Interviewer: The target is a four helix bundle protein from Candidatus Magasanikbacteria, possibly a single domain of it, and the design is a 68-residue minibinder.

Target sequence: MGDKIYHSFTDLEVWQLAHELRLKVYLLSKYLPKFISNQITRSSASIGANIAEGYGRFHFQENIQYCRQARGSLEETKDHLLFIKDAQMINKISSIDHLIKICELLLPKLNGYISYLKHQKNN

Starting design: DIPDEAIRVLYSFFHPRTSASVPERLRRAVRKFRRLLARPGISDDDRRFVEKLIRVARKKAREERAAQ

Predicted starting complex, target first:
Amino acid sequence: MGDKIYHSFTDLEVWQLAHELRLKVYLLSKYLPKFISNQITRSSASIGANIAEGYGRFHFQENIQYCRQARGSLEETKDHLLFIKDAQMINKISSIDHLIKICELLLPKLNGYISYLKHQKNN
Amino acid sequence: DIPDEAIRVLYSFFHPRTSASVPERLRRAVRKFRRLLARPGISDDDRRFVEKLIRVARKKAREERAAQ
């Protein structure tokens, strides 16, 4: 038996993208004033944390609810990035735009994962 | 500290919780920024940062008017 027997939330594309976003936000946060640095660090960390928490739940409905919380944290993270950009807090516009693009990529993938879970719950 | 206080003023301007007009909201924000500028012992770096945020607030106000 050579097939994979073990699965982890780290195998999920939505988690991998959330983790990438979290790390890049952390690097950006070092250049930000404390108030907004704390806000965006917390919201971006919550995306992957909620995906992982939901993955560990026995019931699909609980997993779905955690993924909805992750989606909320994703949109909050995008809002913070837009504020940072519009407020001209740092001269790293290309880096900020890159992070916004990750948020825009992650959202439809997270919605797809939620849809997948809804189908699994109903089966 | 003054940079954190200034960012909170700007954040509130970007995320209003009142129905006050854009000019009124801008005047309130500028008043708060000017109080920070008047604080005894303000560093040159902090002064320049607050002055930059005043320019950002004015730019945002112009953009809000253009979108209406």
């Amino acid at each position: 038996m050579g097939d994979k027997i073990y699965h982890s939330f780290t195998d999920l594309e939505v988690w991998q993208l959330a983790h990438e976003l979290r790390l890049k936000v952390y690097l950006l946060s070092k250049y930000l004033p404390k108030f907004i640095s704390n806000q965006i660090t917390r919201s971006s960390a919550s995306i992957g944390a909620n995906i992982a928490e939901g993955y560990g739940r026995f019931h699909f409905q609980e997993n779905i609810q955690y993924c909805r919380q992750a989606r909320g944290s994703l949109e909050e993270t995008k809002d913070h990035l837009l504020f940072i950009k519009d407020a001209q807090m740092i001269n790293k516009i290309s880096s900020i735009d890159h992070l916004i693009k990750i948020c825009e990529l992650l959202l439809p993938k997270l919605n797809g994962y939620i849809s997948y879970l809804k189908h699994q719950k109903n089966n | 500290d003054i940079p954190d206080e200034a960012i909170r003023v700007l954040y509130s301007f970007f995320h209003p919780r009142t129905s006050a007009s854009v000019p009124e909201r801008l005047r309130r924000a500028v008043r708060k920024f000017r109080r920070l500028l008047a604080r005894p012992g303000i560093s040159d770096d902090d002064r320049r940062f607050v002055e930059k945020l005043i320019r950002v607030a004015r730019k945002k106000a112009r953009e809000e008017r253009a979108a209406q």

How does the design sit?

Designer: Every structure and binding outcome here is computed, not measured. The binder's first helix lays Ile7, Arg8, Leu10, Tyr11 and Phe14 across a largely hydrophobic target patch: Pro33, Phe35, Phe83, Ala87 and Met89. Binder Asp4, in that helix, and Lys52, in the third, hydrogen-bond to target backbone. Each step mutates the binder and is compared with the parent, the best design so far.

Interviewer: Start with Asp4Ser and Tyr11Trp. Asp4 bonds to the backbone of target Lys34 and Phe35, and Tyr11 rests on Phe35 and Phe83. Quick sanity check: gain, loss, or wash?

Designer: A predicted loss, with no reliable placement on the target. Tryptophan may be too bulky between the two phenylalanines, though either mutation could be responsible.

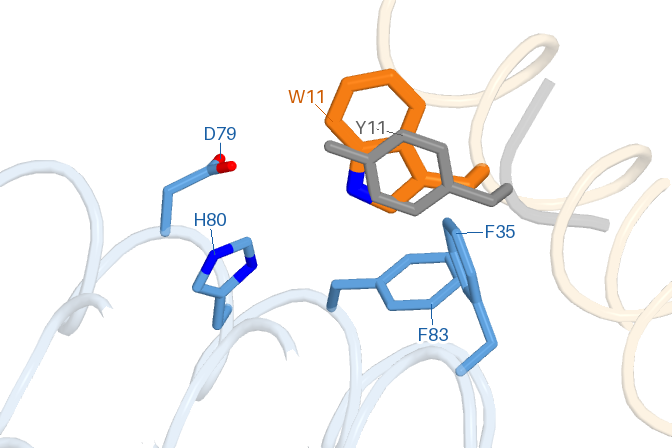
Tyr11Trp beside target Phe35, His80 and Phe83, with the old side chain gray, the new one orange and target residues blue. These views use one predicted model apiece and draw its polar contacts as dashes; the text follows the consensus of the predictions, so the two can differ.

Interviewer: Arg8 leans on target Phe35, while Arg28, in the second helix, has no steady partner. Is the Arg8Gln, Arg28Glu variant worth pursuing?

Designer: Not for binding; the prediction is about unchanged. Gln8 still lies against Phe35 and Glu28 finds no lasting contact, so that packing apparently needs no positive charge.

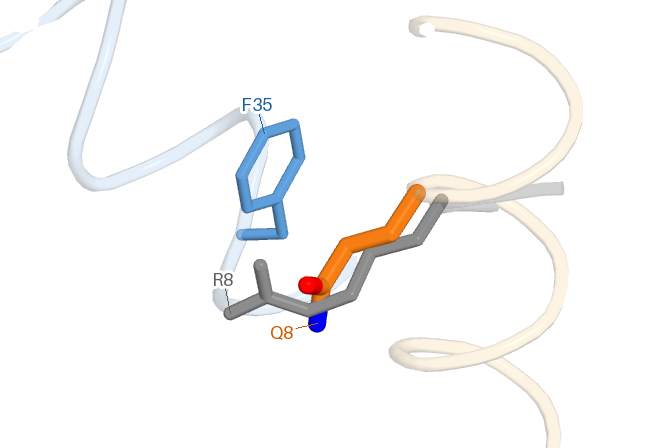
Arg8Gln beside target Phe35.

Interviewer: Arg8Asp changes that same Phe35 contact, and Lys52Tyr replaces the lysine bonded to target Gln88's backbone. If built, would this variant beat the parent?

Designer: Probably not; it is predicted to fall short, and its position is uncertain. Short, charged aspartate may cover an aromatic ring poorly, and tyrosine may not reproduce lysine's bond.

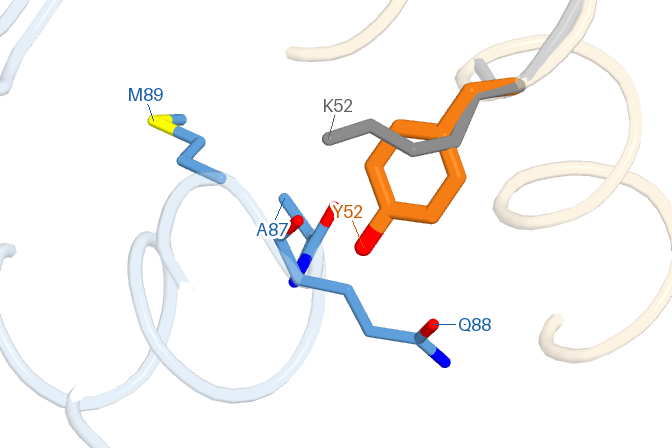
Lys52Tyr overlaid on the parent's pose, near target Ala87, Gln88 and Met89.

Interviewer: Leu10 packs against target Phe83 and Ala87, and Phe49, in the third helix, grazes Pro33. True or false: Leu10Tyr with Phe49Ile makes a weaker binder.

Designer: True, as modelled, and no trustworthy pose emerges. Tyrosine may crowd leucine's spot, or losing the ring at 49 may disturb the binder's own packing.

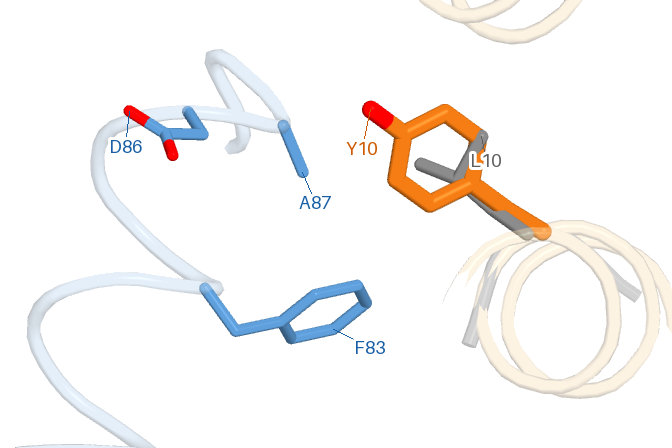
Leu10Tyr overlaid on the parent's pose, near target Phe83, Asp86 and Ala87.

Interviewer: Asp4Gly removes the side chain beside target Lys34, and Phe14Met replaces a ring lying on Phe83 and Asp86. Claim: this binds better than the parent. Agree or disagree?

Designer: Disagree; predicted binding is worse, with no dependable docking. Glycine can loosen a helix and methionine lacks a flat aromatic face, so both are plausible causes.

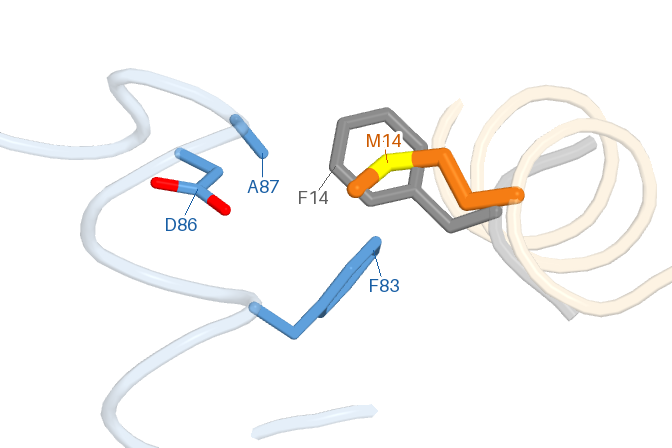
Phe14Met overlaid on the parent's pose, near target Phe83, Asp86 and Ala87.

Interviewer: Leu10 and Tyr11 both touch target Phe83. Does Leu10Trp with Tyr11Phe show enhanced affinity?

Designer: No, expected affinity is diminished, and the pose is unresolved. Position 10 gains considerable bulk while 11 loses its hydroxyl, and the pairing hides which matters.

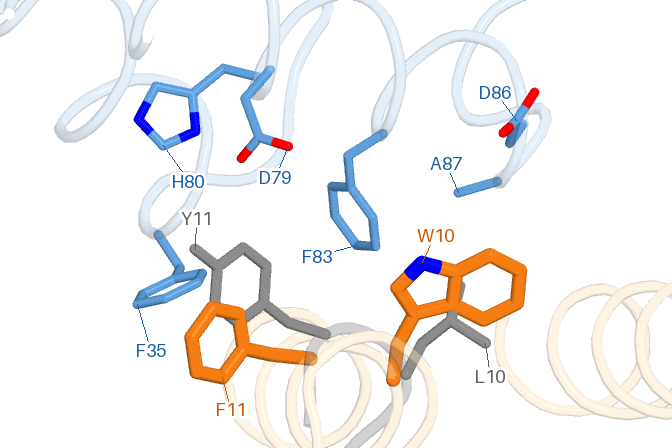
Leu10Trp and Tyr11Phe overlaid on the parent's pose, near target Phe35, His80, Phe83 and Ala87.

Interviewer: Tyr11Val and Phe14Tyr alter the two binder rings around target Phe83. Gain, loss, or wash?

Designer: A computed loss, without a convincing bound arrangement. Valine is probably too short to span Phe35 and Phe83, though the added hydroxyl at 14 could contribute.

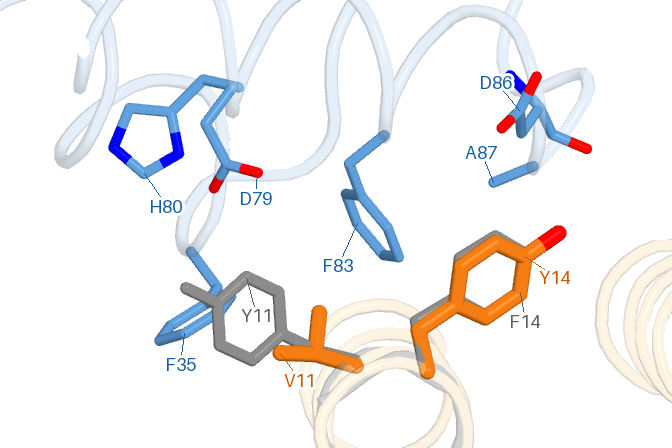
Tyr11Val and Phe14Tyr overlaid on the parent's pose, near target Phe35, Phe83 and Asp86.

Interviewer: His15, in the loop after the first helix, touches target Phe83, and Lys59, in the third helix, brushes Gln88. Is His15Lys with Lys59Arg worth pursuing?

Designer: Not for binding, which is predicted to stay level. Lys15 forms a salt bridge with target Asp79, and Arg59 only skims Gln88. The bridge may simply offset the lost packing.

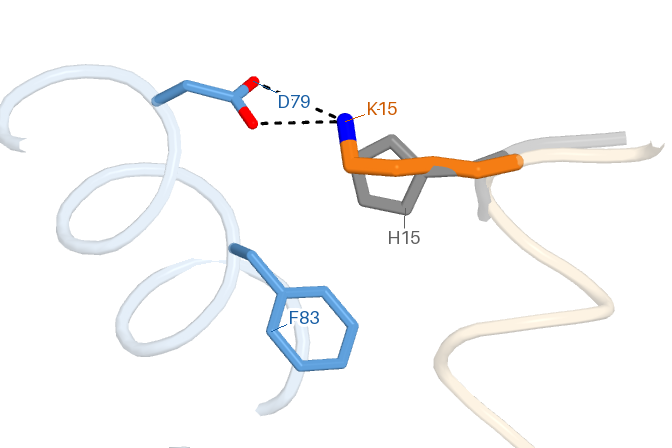
His15Lys beside target Asp79 and Phe83.

Interviewer: Take Glu51Arg and Lys52Ala. Glu51 has no steady partner, and Lys52 bonds to target Gln88's backbone. Would this beat the parent?

Designer: Probably not; they come out about even, although the variant's modelled pose is unreliable. Alanine cannot make lysine's side-chain bond, which tentatively suggests that the bond is dispensable here.

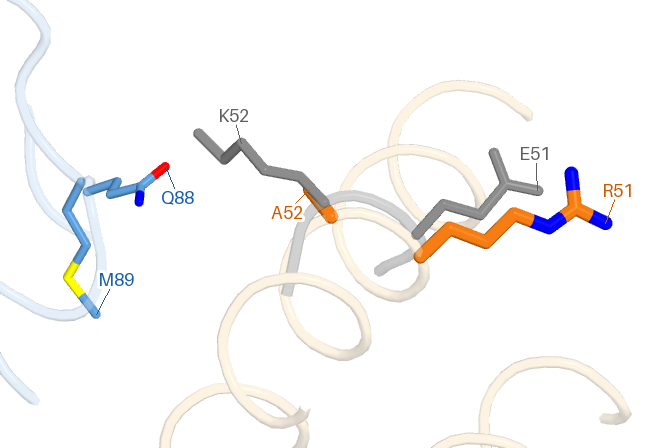
Glu51Arg and Lys52Ala near target Gln88 and Met89.

Interviewer: Ile7 sits on target Pro33 and Met89, and Phe14 on Phe83 and Asp86. True or false: Ile7Thr with Phe14Trp weakens binding.

Designer: False; predicted binding becomes far stronger, and this is the new parent. Thr7 packs against target Ile36, while Trp14 covers Phe83, Asp86 and Ala87. Binder Leu53 also reaches Met89, though Leu10 leaves Ala87 and His15 leaves Phe83. The smaller threonine may let the helix settle while the larger ring covers more surface, but neither can be credited alone.

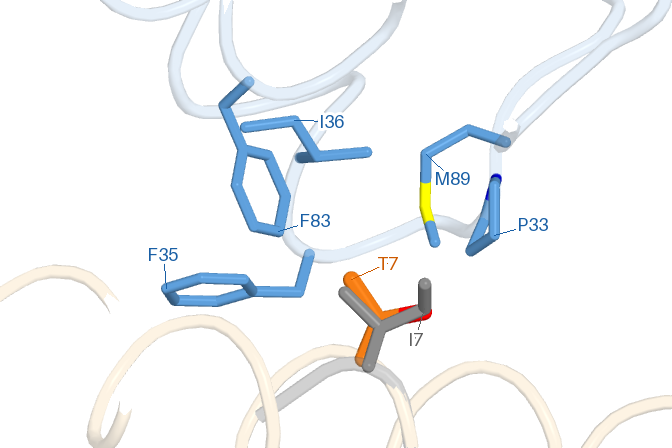
Ile7Thr among target Pro33, Phe35, Ile36, Phe83 and Met89.

Interviewer: Now Thr7 touches target Ile36, and Leu10 touches Phe83. Claim: Thr7Trp with Leu10Val binds better. Agree or disagree?

Designer: Disagree; it is predicted to bind far worse and has no credible pose. Tryptophan probably overfills threonine's space, and valine shortens the reach toward Phe83.

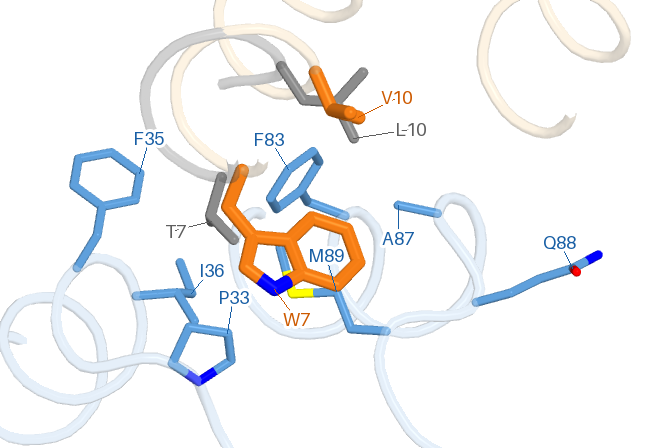
Thr7Trp and Leu10Val near target Pro33, Ile36, Phe83 and Met89.

Interviewer: Thr7Ala and Arg8Ser shrink the residues on target Ile36 and Phe35. Is affinity enhanced?

Designer: No, it is sharply diminished in the prediction. Ala7 touches Pro33 instead of Ile36, and Ser8 still meets Phe35. Binder His15 regains Phe83, but Asp4 loses both its bond and its packing with Phe35. The smaller side chains may leave this end of the helix poorly seated.

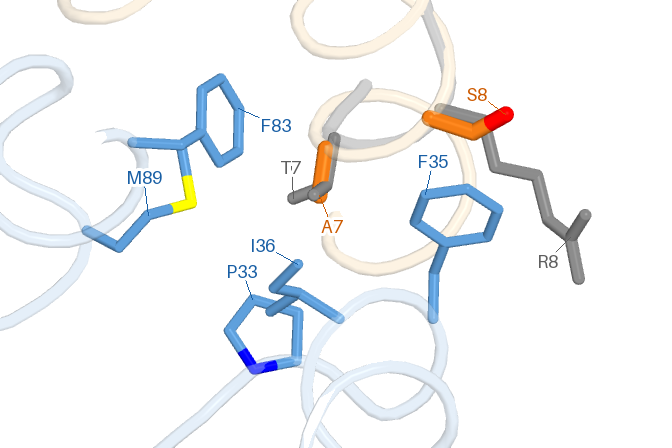
Thr7Ala and Arg8Ser near target Pro33, Phe35 and Ile36.

Interviewer: Leu10Tyr returns, at the contact with target Phe83, now with Lys52Gln at the bond to Gln88. Gain, loss, or wash?

Designer: A large predicted loss. Tyr10 touches Phe83 and Ala87, Gln52 bonds to the backbone of Ala87 and Gln88, and other contacts appear, including binder Trp14 with target Leu82. However, Tyr11 loses Ile36, Trp14 loses Ala87 and Leu53 loses Met89. Tyrosine may gain its contacts by displacing its neighbors from better ones.

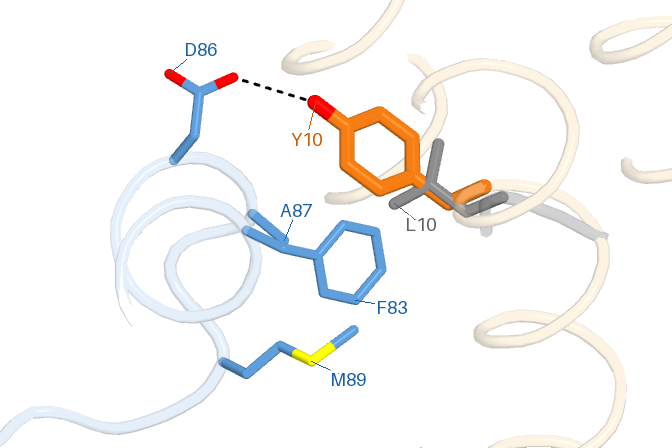
Leu10Tyr beside target Phe83, Asp86, Ala87 and Met89.

Interviewer: What about Thr7Trp with Arg8Met, again where the binder meets target Ile36 and Phe35? Worth pursuing?

Designer: No, modelled binding is much worse, and the placement is doubtful. Methionine could plausibly lie along Phe35 as arginine does, so suspicion falls on Trp7, now common to two large losses.

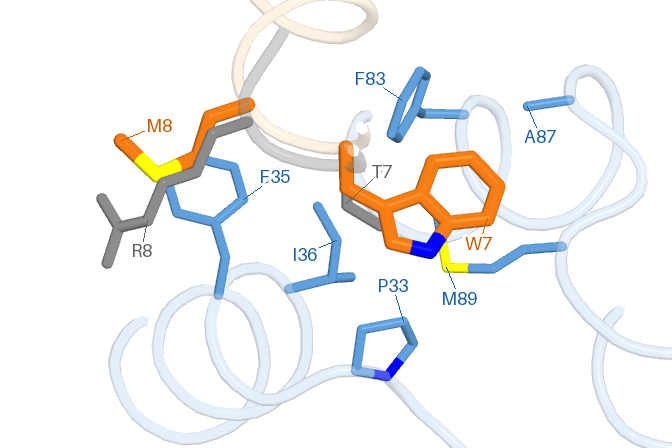
Thr7Trp and Arg8Met near target Phe35, Ile36, Phe83 and Met89.

Interviewer: In this parent, Asp4 bonds to target Phe35's backbone, and Tyr11 touches Phe35, Ile36, His80 and Phe83. Would Asp4Ile with Tyr11Val beat it?

Designer: Probably not; it is expected to fall far short, with no clear binding position. Isoleucine's side chain cannot hydrogen-bond, and valine probably leaves a gap where the ring sits.

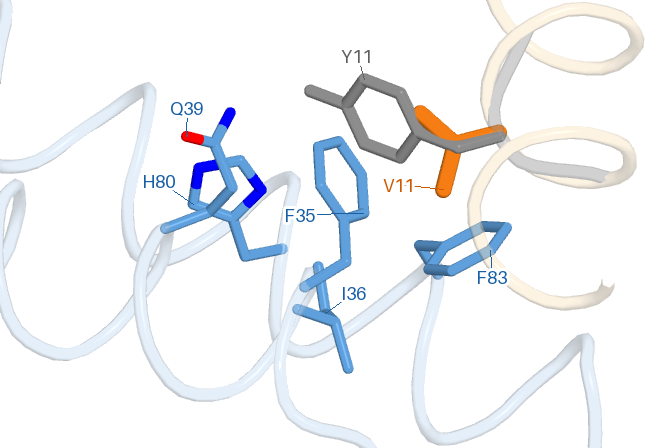
Tyr11Val overlaid on the parent's pose, near target Phe35, Ile36, His80 and Phe83.

Interviewer: Asp4Ser changes that backbone-bonding residue, and Leu53Met changes a third-helix contact with target Met89. True or false: the pair weakens binding.

Designer: False; predicted binding is stronger, and this becomes the parent. Ser4 keeps the bond to Phe35, and Met53 stays on Met89. Binder Pro3 and Phe49 now pack against Pro33, and Thr7 reaches Phe83. Compact serine and flexible methionine may allow a closer fit, though their shares are unknown. Serine's success here also hints that Trp11 is the problem in the first step.

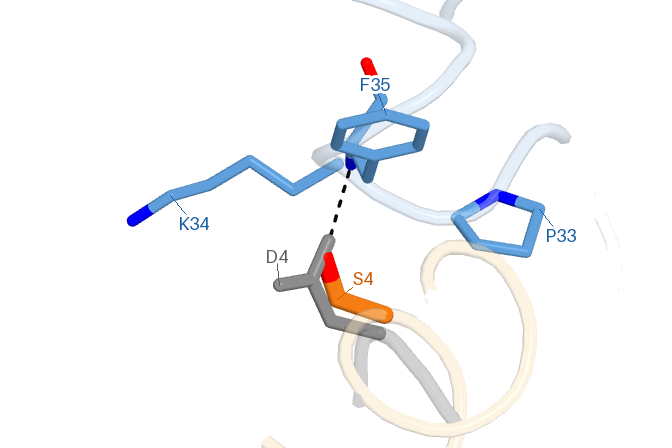
Asp4Ser beside target Pro33, Lys34 and Phe35.

Interviewer: Thr7 now touches target Ile36, Phe83 and Met89, and Tyr11 still spans Phe35, Ile36, His80 and Phe83. Claim: Thr7Trp with Tyr11Leu is better. Agree or disagree?

Designer: Disagree; computed binding is far worse, and no pose is dependable. Tryptophan again seems too large for this enclosed spot, while leucine lacks tyrosine's reach.

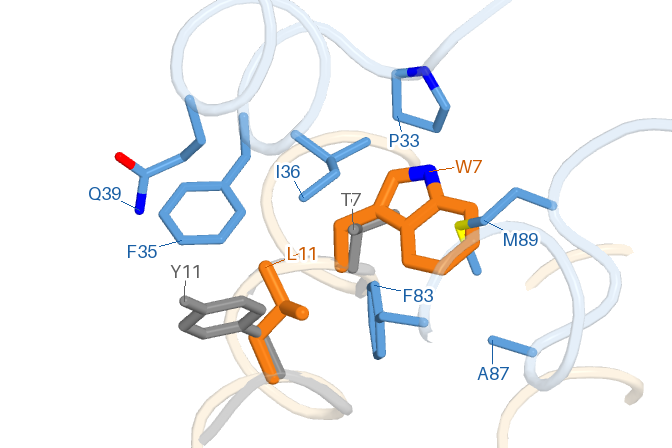
Thr7Trp and Tyr11Leu overlaid on the parent's pose, near target Phe35, Ile36, Phe83 and Met89.

Interviewer: Arg8 rests on target Phe35, and Phe49 on Pro33 and Met89. Does Arg8Leu with Phe49Tyr enhance affinity?

Designer: No, predicted affinity drops steeply. Leu8 keeps Phe35, but Tyr49 only grazes its two partners. Binder Ser4 gains a bond to Lys34's backbone, while Thr7 loses Phe83 and Tyr11 loses Ile36 and His80. The hydroxyl at 49 may suit this nonpolar spot poorly, or leucine may shift the first helix.

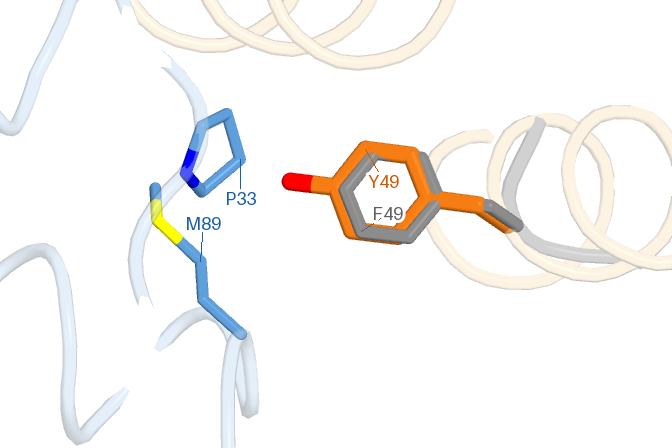
Phe49Tyr beside target Pro33 and Met89.

Interviewer: Thr7Val swaps a hydroxyl for a methyl among target Ile36, Phe83 and Met89, and Leu10Ile moves a branch beside Phe83. Gain, loss, or wash?

Designer: A large loss in the prediction. Val7 touches Pro33, Phe35, Ile36 and Met89, Ile10 keeps Phe83, and Ser4 adds a bond to Lys34's backbone. Yet binder Tyr11 again loses Ile36 and His80, and Met53 loses Met89. Even these subtle changes may reposition the helix, though the contacts don't fully explain so large a drop.

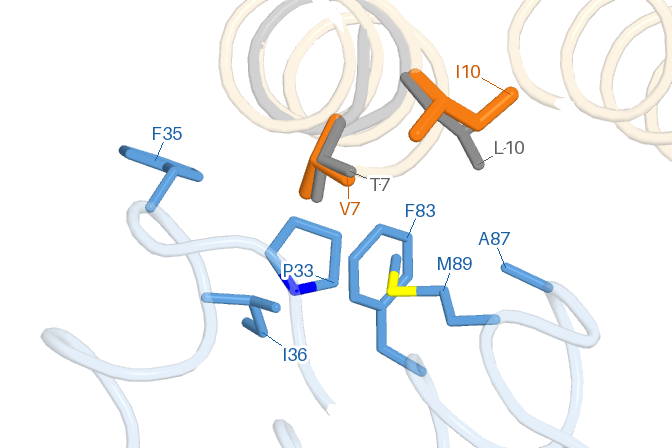
Thr7Val and Leu10Ile near target Pro33, Phe35, Ile36, Phe83 and Met89.

Interviewer: Which design comes out best overall?

Designer: The one carrying Asp4Ser, Ile7Thr, Phe14Trp and Leu53Met. It is predicted to bind far better than the start, with a confidently modelled interface.

Final design: DIPSEATRVLYSFWHPRTSASVPERLRRAVRKFRRLLARPGISDDDRRFVEKMIRVARKKAREERAAQ

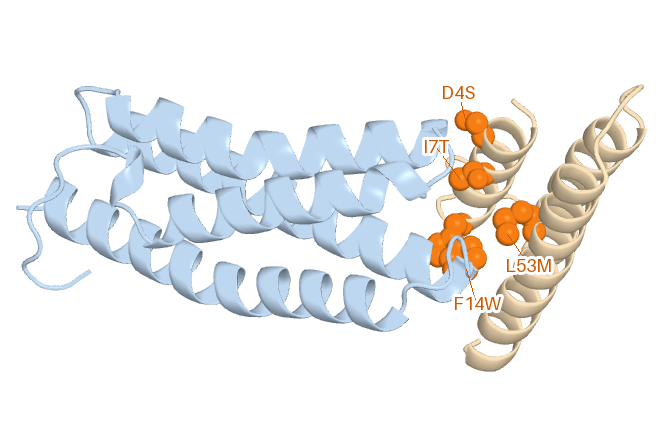
The whole final complex, with the target pale blue, the binder pale orange and the side chains that differ from the start as orange spheres.

Interviewer: So what does this target want from a binder?

Designer: The predictions favor close packing from the first helix, with the caveat that every mutation comes paired with another. They favor tyrosine at 11, spanning target Phe35, Ile36, His80 and Phe83, and a broad tryptophan at 14, over Phe83, Asp86 and Ala87. Threonine fits at 7, among Ile36, Phe83 and Met89, and leucine at 10, against Phe83.

Around that center, they favor a small hydrogen-bonding residue at 4 for Phe35's backbone, a long side chain such as arginine or glutamine at 8, and nonpolar Phe49 and Met53 over the target's Pro33 and Met89. Binder His15 and Lys52 bond to Asp79 and Gln88 in the final model, but look more negotiable.

The predictions disfavor tryptophan at 7, large rings at 10, and replacing Tyr11, since every such variant fares worse. They also warn against trusting an added hydrogen bond when it comes with Tyr11 slipping off the target's Ile36.